A phenylalanine on one helix of the target, with tryptophans close by, sits at the heart of this binding site. The target is an ASCH domain-containing protein from Gammaproteobacteria, and the binder is a 94-residue helical minibinder. All structures and binding effects here are computed, not measured.

Target sequence: MKQFKKSTLDWWNDFVHRVKNKGEDKWSVTCENNNLVVNKNGREVSKVRLDDVVSVTAYKKDLVTYDPVFLCFLDKNDCTIEVWEGMNGFDSFIHNELGRYFDVKPDWFASVNKGAFAENRRVIWKL

Starting binder: MSKREERAAIIDLAILVFEYLLNLPPYLSPEDRREAQEEAIEKIEALIEADPELAAEFGDLIREAKEAFRTDRERYRRILEELVRRLRERRARQ

Predicted structure:
Amino acid sequence: MKQFKKSTLDWWNDFVHRVKNKGEDKWSVTCENNNLVVNKNGREVSKVRLDDVVSVTAYKKDLVTYDPVFLCFLDKNDCTIEVWEGMNGFDSFIHNELGRYFDVKPDWFASVNKGAFAENRRVIWKL
Amino acid sequence: MSKREERAAIIDLAILVFEYLLNLPPYLSPEDRREAQEEAIEKIEALIEADPELAAEFGDLIREAKEAFRTDRERYRRILEELVRRLRERRARQ
Repeated sequence: MKQFKKSTLDWWNDFVHRVKNKGEDKWSVTCENNNLVVNKNGREVSKVRLDDVVSVTAYKKDLVTYDPVFLCFLDKNDCTIEVWEGMNGFDSFIHNELGRYFDVKPDWFASVNKGAFAENRRVIWKL
Repeated sequence: MSKREERAAIIDLAILVFEYLLNLPPYLSPEDRREAQEEAIEKIEALIEADPELAAEFGDLIREAKEAFRTDRERYRRILEELVRRLRERRARQ
């Protein structure tokens, strides 16, 4: 009896801890020196020069229990980089940096969020 | 610990787990979300199936959740919500 409750609580606490740790340091976005950088577990995995970006597209992805906003930056060399809602640094980037580089409509975020689970794909800025 | 007390513990854990799966952290990647969902559902299924009474009451709905998880996100969410509702009702009768 005590062994059953202890083992299930141990699993539960470990499971929640592992899920939290998967996200806390897994993905982040930074914007420094005209570069948008995506990191995974503290290591750079993607980078784009913001001056080279020719379009910014916003949309939602269906991730089963929620539908986060994504931004996709396409550069002049046909390379893309995605950043998404929930990534460490995303909120800071869209509120403090995005408008410094791209003249986006102020309601772009609300527009993309219309309708539960709708993709709502739209270009929010183009060269 | 009696069989009744064990069953109650399984029900309590299942409620906690399914509610957590309905509200996973938004910063998880798609693959991390899938992995967490699969692990947790399989854990709860194993506990439920080990208890014949709970297996008879919830086994089919859990199997439906596993199927919907791969094919129909809205159905999956509705099944998890139904599981929580029915588990809470069952717990009240313990």

The binder's first two helices lie against target W11, W12, F15 and V19, while helices 2 to 4 reach a target loop running from D62 to Y66. This design is the first running best.

With E6M+A9L+E39M+K43E in place, the binder is predicted to fall far short of the running best. Binder E6 and A9 originally touch target F4, K43 lies on W11, and E39 hydrogen-bonds to W11 and pairs with R18. The variant has no reliable pose, but methionine cannot replace those polar bonds, which may contribute.

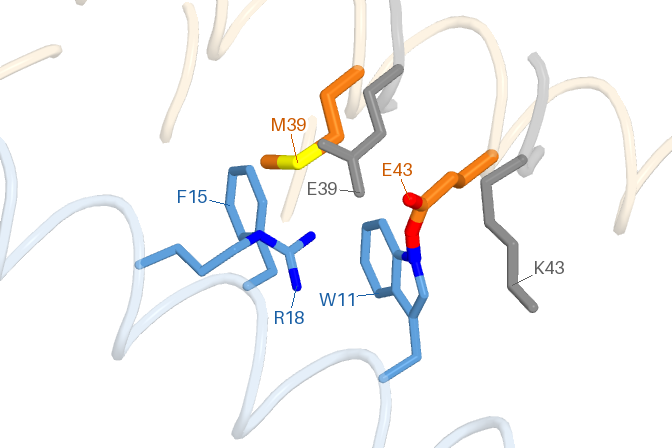
E39M+K43E beside target W11, F15 and R18, with old side chains gray, new ones orange and target residues blue. The close-ups each come from a single predicted structure, whose polar contacts are dashed; only those that persist from model to model count as bonds in the text.

The predicted outcome of D32E+K43L+Y76M is a loss of binding. In the running best, binder D32 forms a salt bridge with target K26, K43 rests on W11 and Y76 on V64. The new side chains cannot be placed with confidence, so the cause stays open.

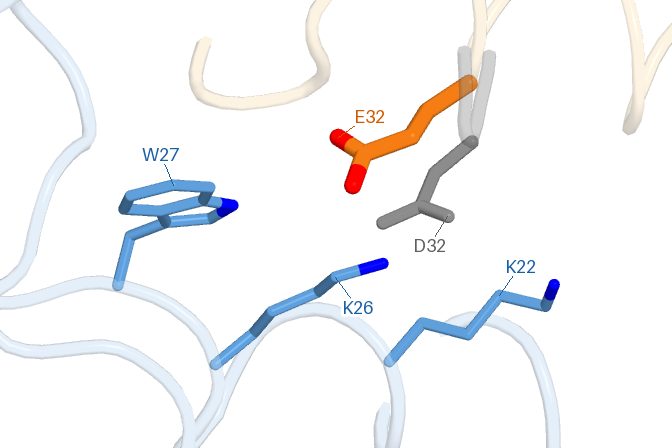
D32E laid onto the earlier pose, near target K22, K26 and W27.

Introduced into the binder, P25W+L28W+R33F gives a lower predicted affinity. Binder P25 grazes target V19, L28 sits against it, and R33 hydrogen-bonds to T65 and Y66. The variant's pose is uncertain; plausibly the tryptophans crowd the binder loop, and phenylalanine lacks arginine's hydrogen-bond donors.

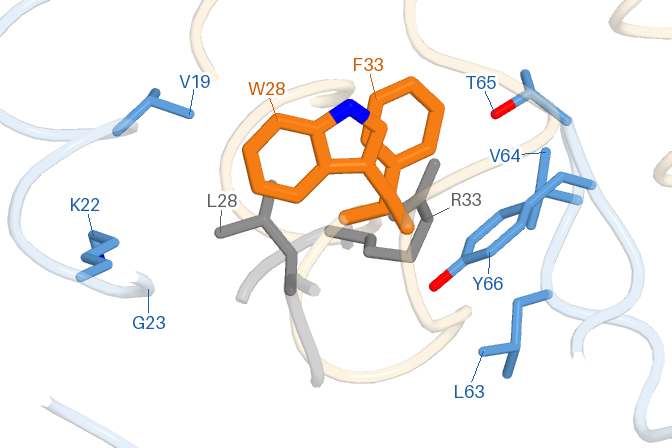
L28W+R33F laid onto the earlier pose, with target V19, K22, G23 and L63 to Y66.

Versus the running best, P30Y is predicted to bind about equally well. Binder P30 touches target L63, whereas the tyrosine finds no lasting partner, and binder P26 loses its hold on target Y66. Those contacts appear dispensable here. The starting design stays.

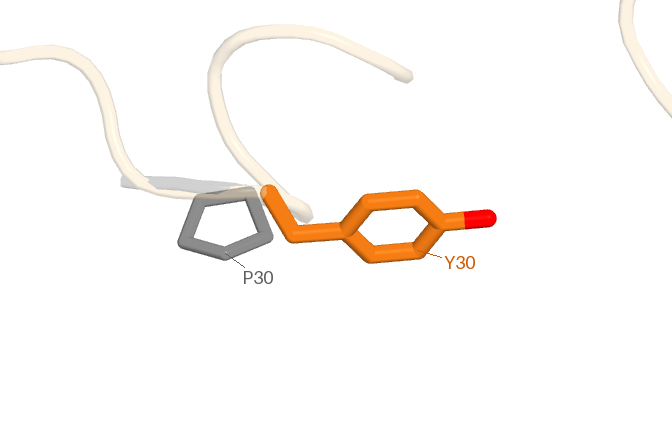
P30Y, with the old binder laid onto the new pose and no target residue close enough to draw.

Here's what P26D+E39F+K43E does to this binder: it sharply lowers predicted affinity. Binder P26 originally meets target Y66, while E39 and K43 share W11. No dependable pose emerges. Phenylalanine might suit neighboring target F15, but it cannot pair with R18, a possible cost shared with the earlier E39M.

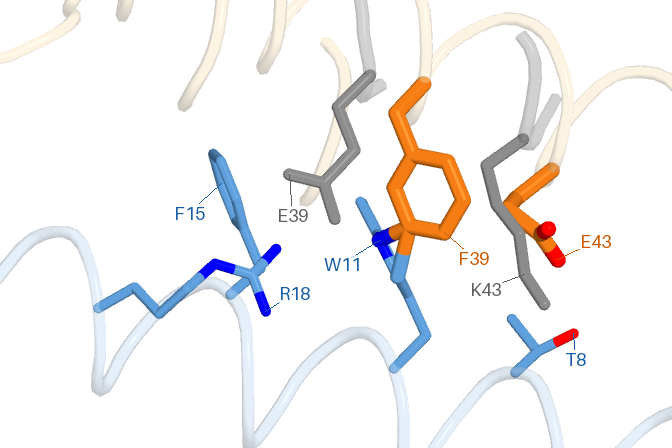
E39F+K43E with target T8, W11, F15 and R18.

With L13R+Y20Q+E39I+R73W in place, the binder is expected to underperform the running best by a wide margin. Binder L13 covers target T8 and W12, and Y20 spans W12, F15, V16 and V19. The new arrangement is unresolved, but the swaps put polar groups where that greasy face would sit and remove the partners of target R18 and D62. Either could hurt.

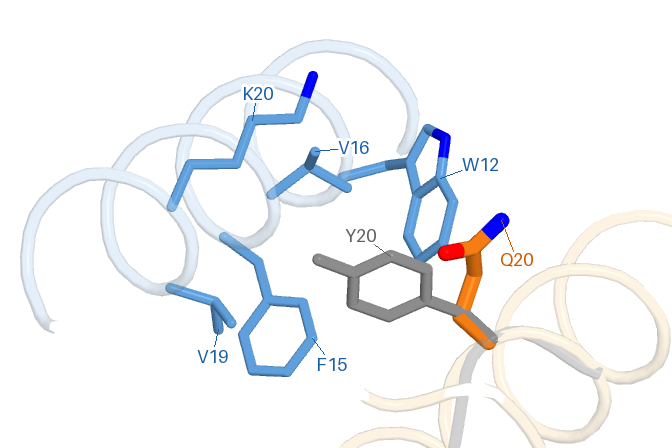
Y20Q laid onto the earlier pose, among target W12, F15, V16, V19 and K20.

The predicted outcome of M1P+L16K+Y20F+Y27G is a gain in binding. Binder F20 keeps the tyrosine's hydrophobic partners and adds target K20, while binder K16 lies on W12, which leucine only brushes. Binder G27 turns a packing contact with target G23 into a hydrogen bond between backbones, and P1 still touches target M1. Some packing on target F4 and T8 disappears. A less polar ring and a more flexible loop may both help, though no swap is isolated. This variant becomes the running best.

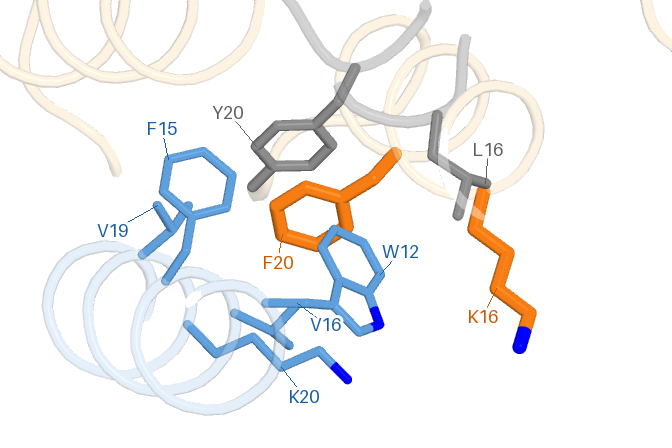
Y20F+L16K against target W12, F15, V16, V19 and K20.

Introduced into the binder, A36T+F69R+D72I leaves predicted affinity about the same. Binder T36 keeps target F15 and adds V19, R69 touches V64 as phenylalanine does, and position 72 stays out of steady contact. These positions seem to tolerate the swaps, which are not carried forward.

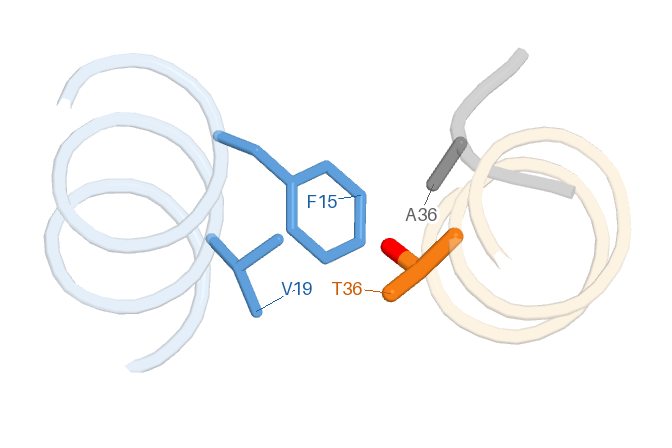
A36T beside target F15 and V19.

Versus the running best, P30Y+Q37N+R73S is predicted to bind better. Binder S73 retains target V64 and F117 and adds a hydrogen bond to D62. Binder Y30 keeps target L63 and trades F70 and W84 for V64, while N37, like glutamine, only skims the loop. The backbone of binder L21 also gains a hydrogen bond to target T65, although the G27 bond is lost. Shorter side chains at 37 and 73 may let the target loop settle closer. All three swaps are kept.

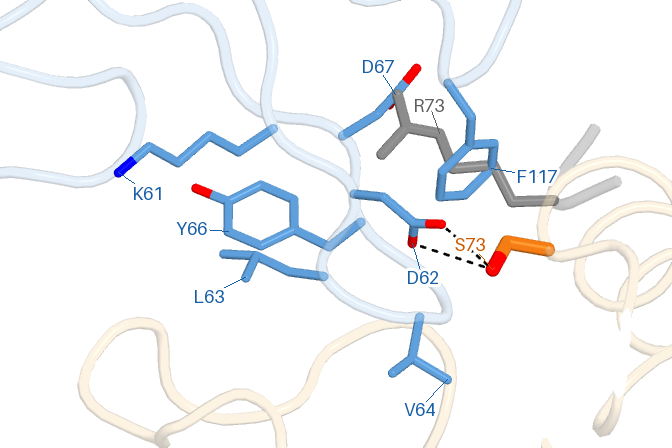
R73S with target D62, V64, F117 and neighboring loop residues.

Here's what L21Y+L28I+R77N does to this binder: it greatly lowers predicted affinity. In the running best, binder L21 bonds to target T65, L28 lies on V19, K22 and G23, and R77 touches F117 and pairs with D67. The variant cannot be placed reliably. Asparagine gives up that salt bridge, and the reshaped side chains at 21 and 28 may fit poorly.

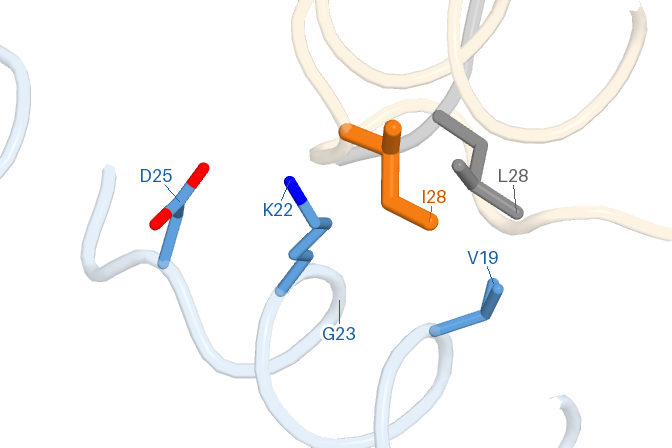
L28I near target V19, K22, G23 and D25.

With A9M+N37S+A40G in place, the binder is predicted to underperform the running best. Binder M9 newly reaches target F4 and K5, but S37 only grazes V64, and G40 loses alanine's snug contact with F15. Glycine also tends to destabilize helices, so the central loss may outweigh the peripheral gain.

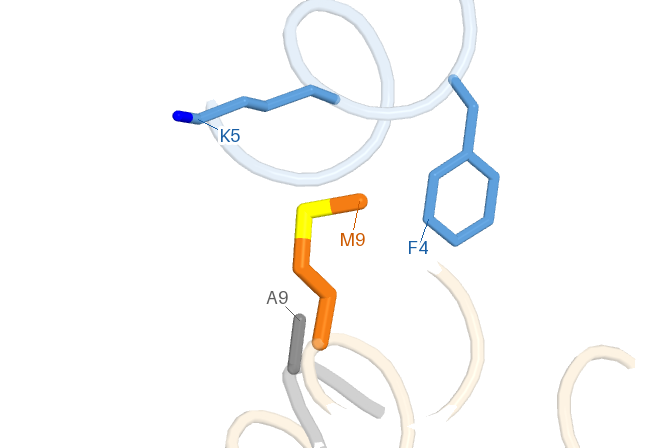
A9M beside target F4 and K5.

The predicted outcome of L21Y+G27S+R33S is a large loss of binding. Beforehand, binder L21 bonds to target T65, G27 hovers near G23, and R33 stretches across L63, V64 and Y66. The new pose is unclear. Serine is probably too short to cover that loop, and L21Y, seen in an earlier steep loss, is also suspect.

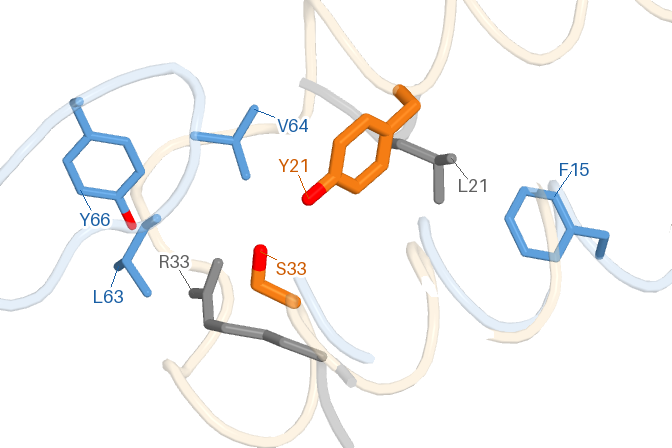
R33S+L21Y with target F15, L63, V64 and Y66.

Introduced into the binder, A9M+N37S+E74R compromises predicted affinity. Binder M9 again reaches target F4 and K5, and R74 keeps F117 while exchanging A116 for a backbone hydrogen bond to D62. However, binder S37 leaves the target loop, L21 loses its bond to T65, and Y30 and R33 slip off V64. A looser grip on that loop is a plausible cause.

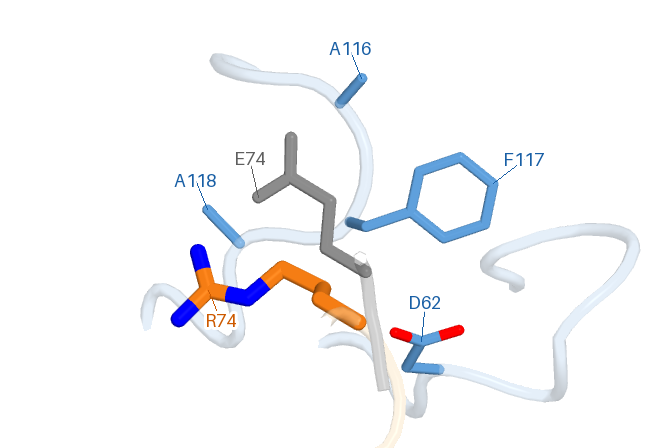
E74R near target D62, A116, F117 and A118.

Versus the running best, L22V+A36F+A40L+F69Y is predicted to bind far worse. Binder F36 and L40 spread beyond target F15, to V19 and K22 and to W11 and W12 respectively, while position 22 still just brushes T65. Yet binder Y69 and R33 lose target V64, and K16 loses W12. Bulk replacing the alanines may wedge the surfaces apart, even as it adds local contacts.

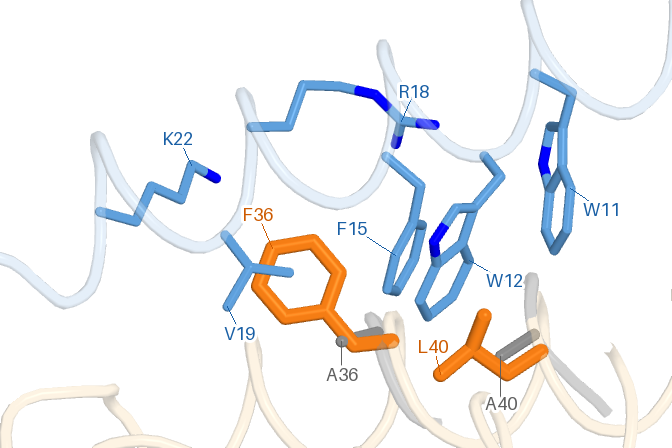
A36F+A40L against target W11, W12, F15, R18, V19 and K22.

Here's what N37T does to this binder: it lowers predicted affinity. Binder N37 only skims target V64 and T65, but with threonine that touch goes, along with binder L21's bond to T65 and Y30's contact with V64. Since both N37S variants also lose ground, asparagine may help seat the loop in a way the shorter hydroxyl side chains cannot.

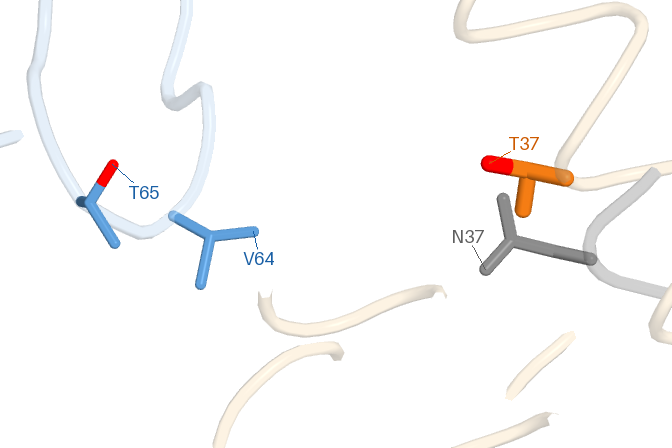
N37T beside target V64 and T65.

With S2K+R33M+K43L+E74V in place, the binder is predicted to trail the running best badly. Binder M33 keeps target Y66 but drops L63 and V64, and V74 keeps F117 but drops A116. Binder L43 still lies on target W11, and K2 scarcely reaches M1. With binder Y30 also off V64, thinner coverage of the target loop may again be responsible.

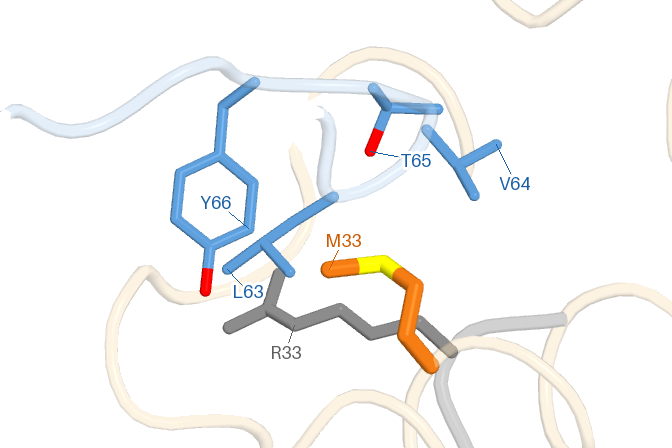
R33M with target L63, V64, T65 and Y66.

The predicted outcome of E45Q is a large gain in binding. Neither side chain at this helix 2 position steadily touches the target, so direct contacts do not explain it. Elsewhere, binder L22 settles on target T65, R77 hydrogen-bonds to the T65 backbone and Y30 reaches D62, while P25 leaves K20. Removing a charge may subtly adjust the binder's helices. The swap is kept.

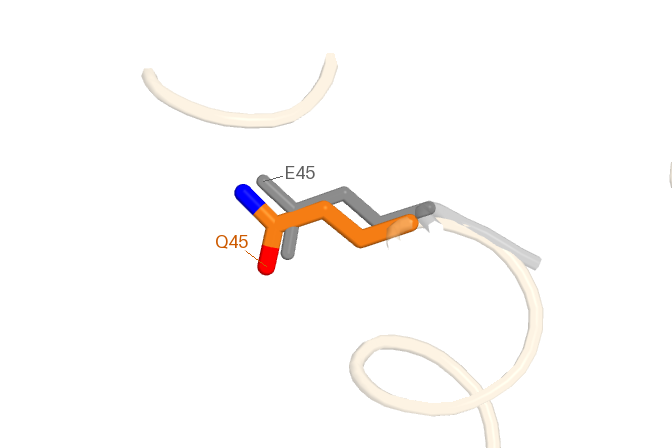
E45Q, with no target residue close enough to draw.

The overall best design carries M1P+L16K+Y20F+Y27G+P30Y+Q37N+E45Q+R73S. It has a confidently modelled interface and is predicted to bind far better than the start.

Final binder: PSKREERAAIIDLAIKVFEFLLNLPPGLSYEDRREANEEAIEKIQALIEADPELAAEFGDLIREAKEAFRTDSERYRRILEELVRRLRERRARQ

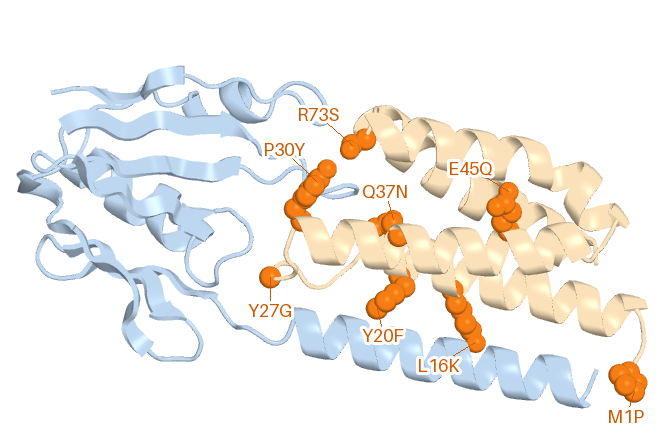
The final complex, with the target pale blue, the binder pale orange and side chains that differ from the start as orange spheres.

The predictions favor a binder that holds both the target's aromatic helix and its D62 to D67 loop. Against the helix, they favor hydrophobic binder residues at 13, 17 and 28, phenylalanine at 20, and small side chains at 36 and 40 over target F15. Around that patch, binder K16 and K43 lie along the tryptophans, and E39 supplies an acid for target W11 and R18. Against the loop, they favor binder Y30, a long arginine at 33, asparagine at 37, a small hydrogen-bonding residue at 73 for target D62, and arginine at 77 for D67. Away from direct contact, neutral glutamine is preferred to glutamate at 45.

The predictions disfavor threonine at binder position 37. On the weaker evidence of combined swaps, they also disfavor replacing binder L28, R33, E39 or K43, putting tyrosine at 21, placing strongly polar residues at 13 and 20, adding bulk at 36 and 40, or using glycine at 40. Extra contacts near target F4 do not rescue variants that loosen the fit on F15 or the loop.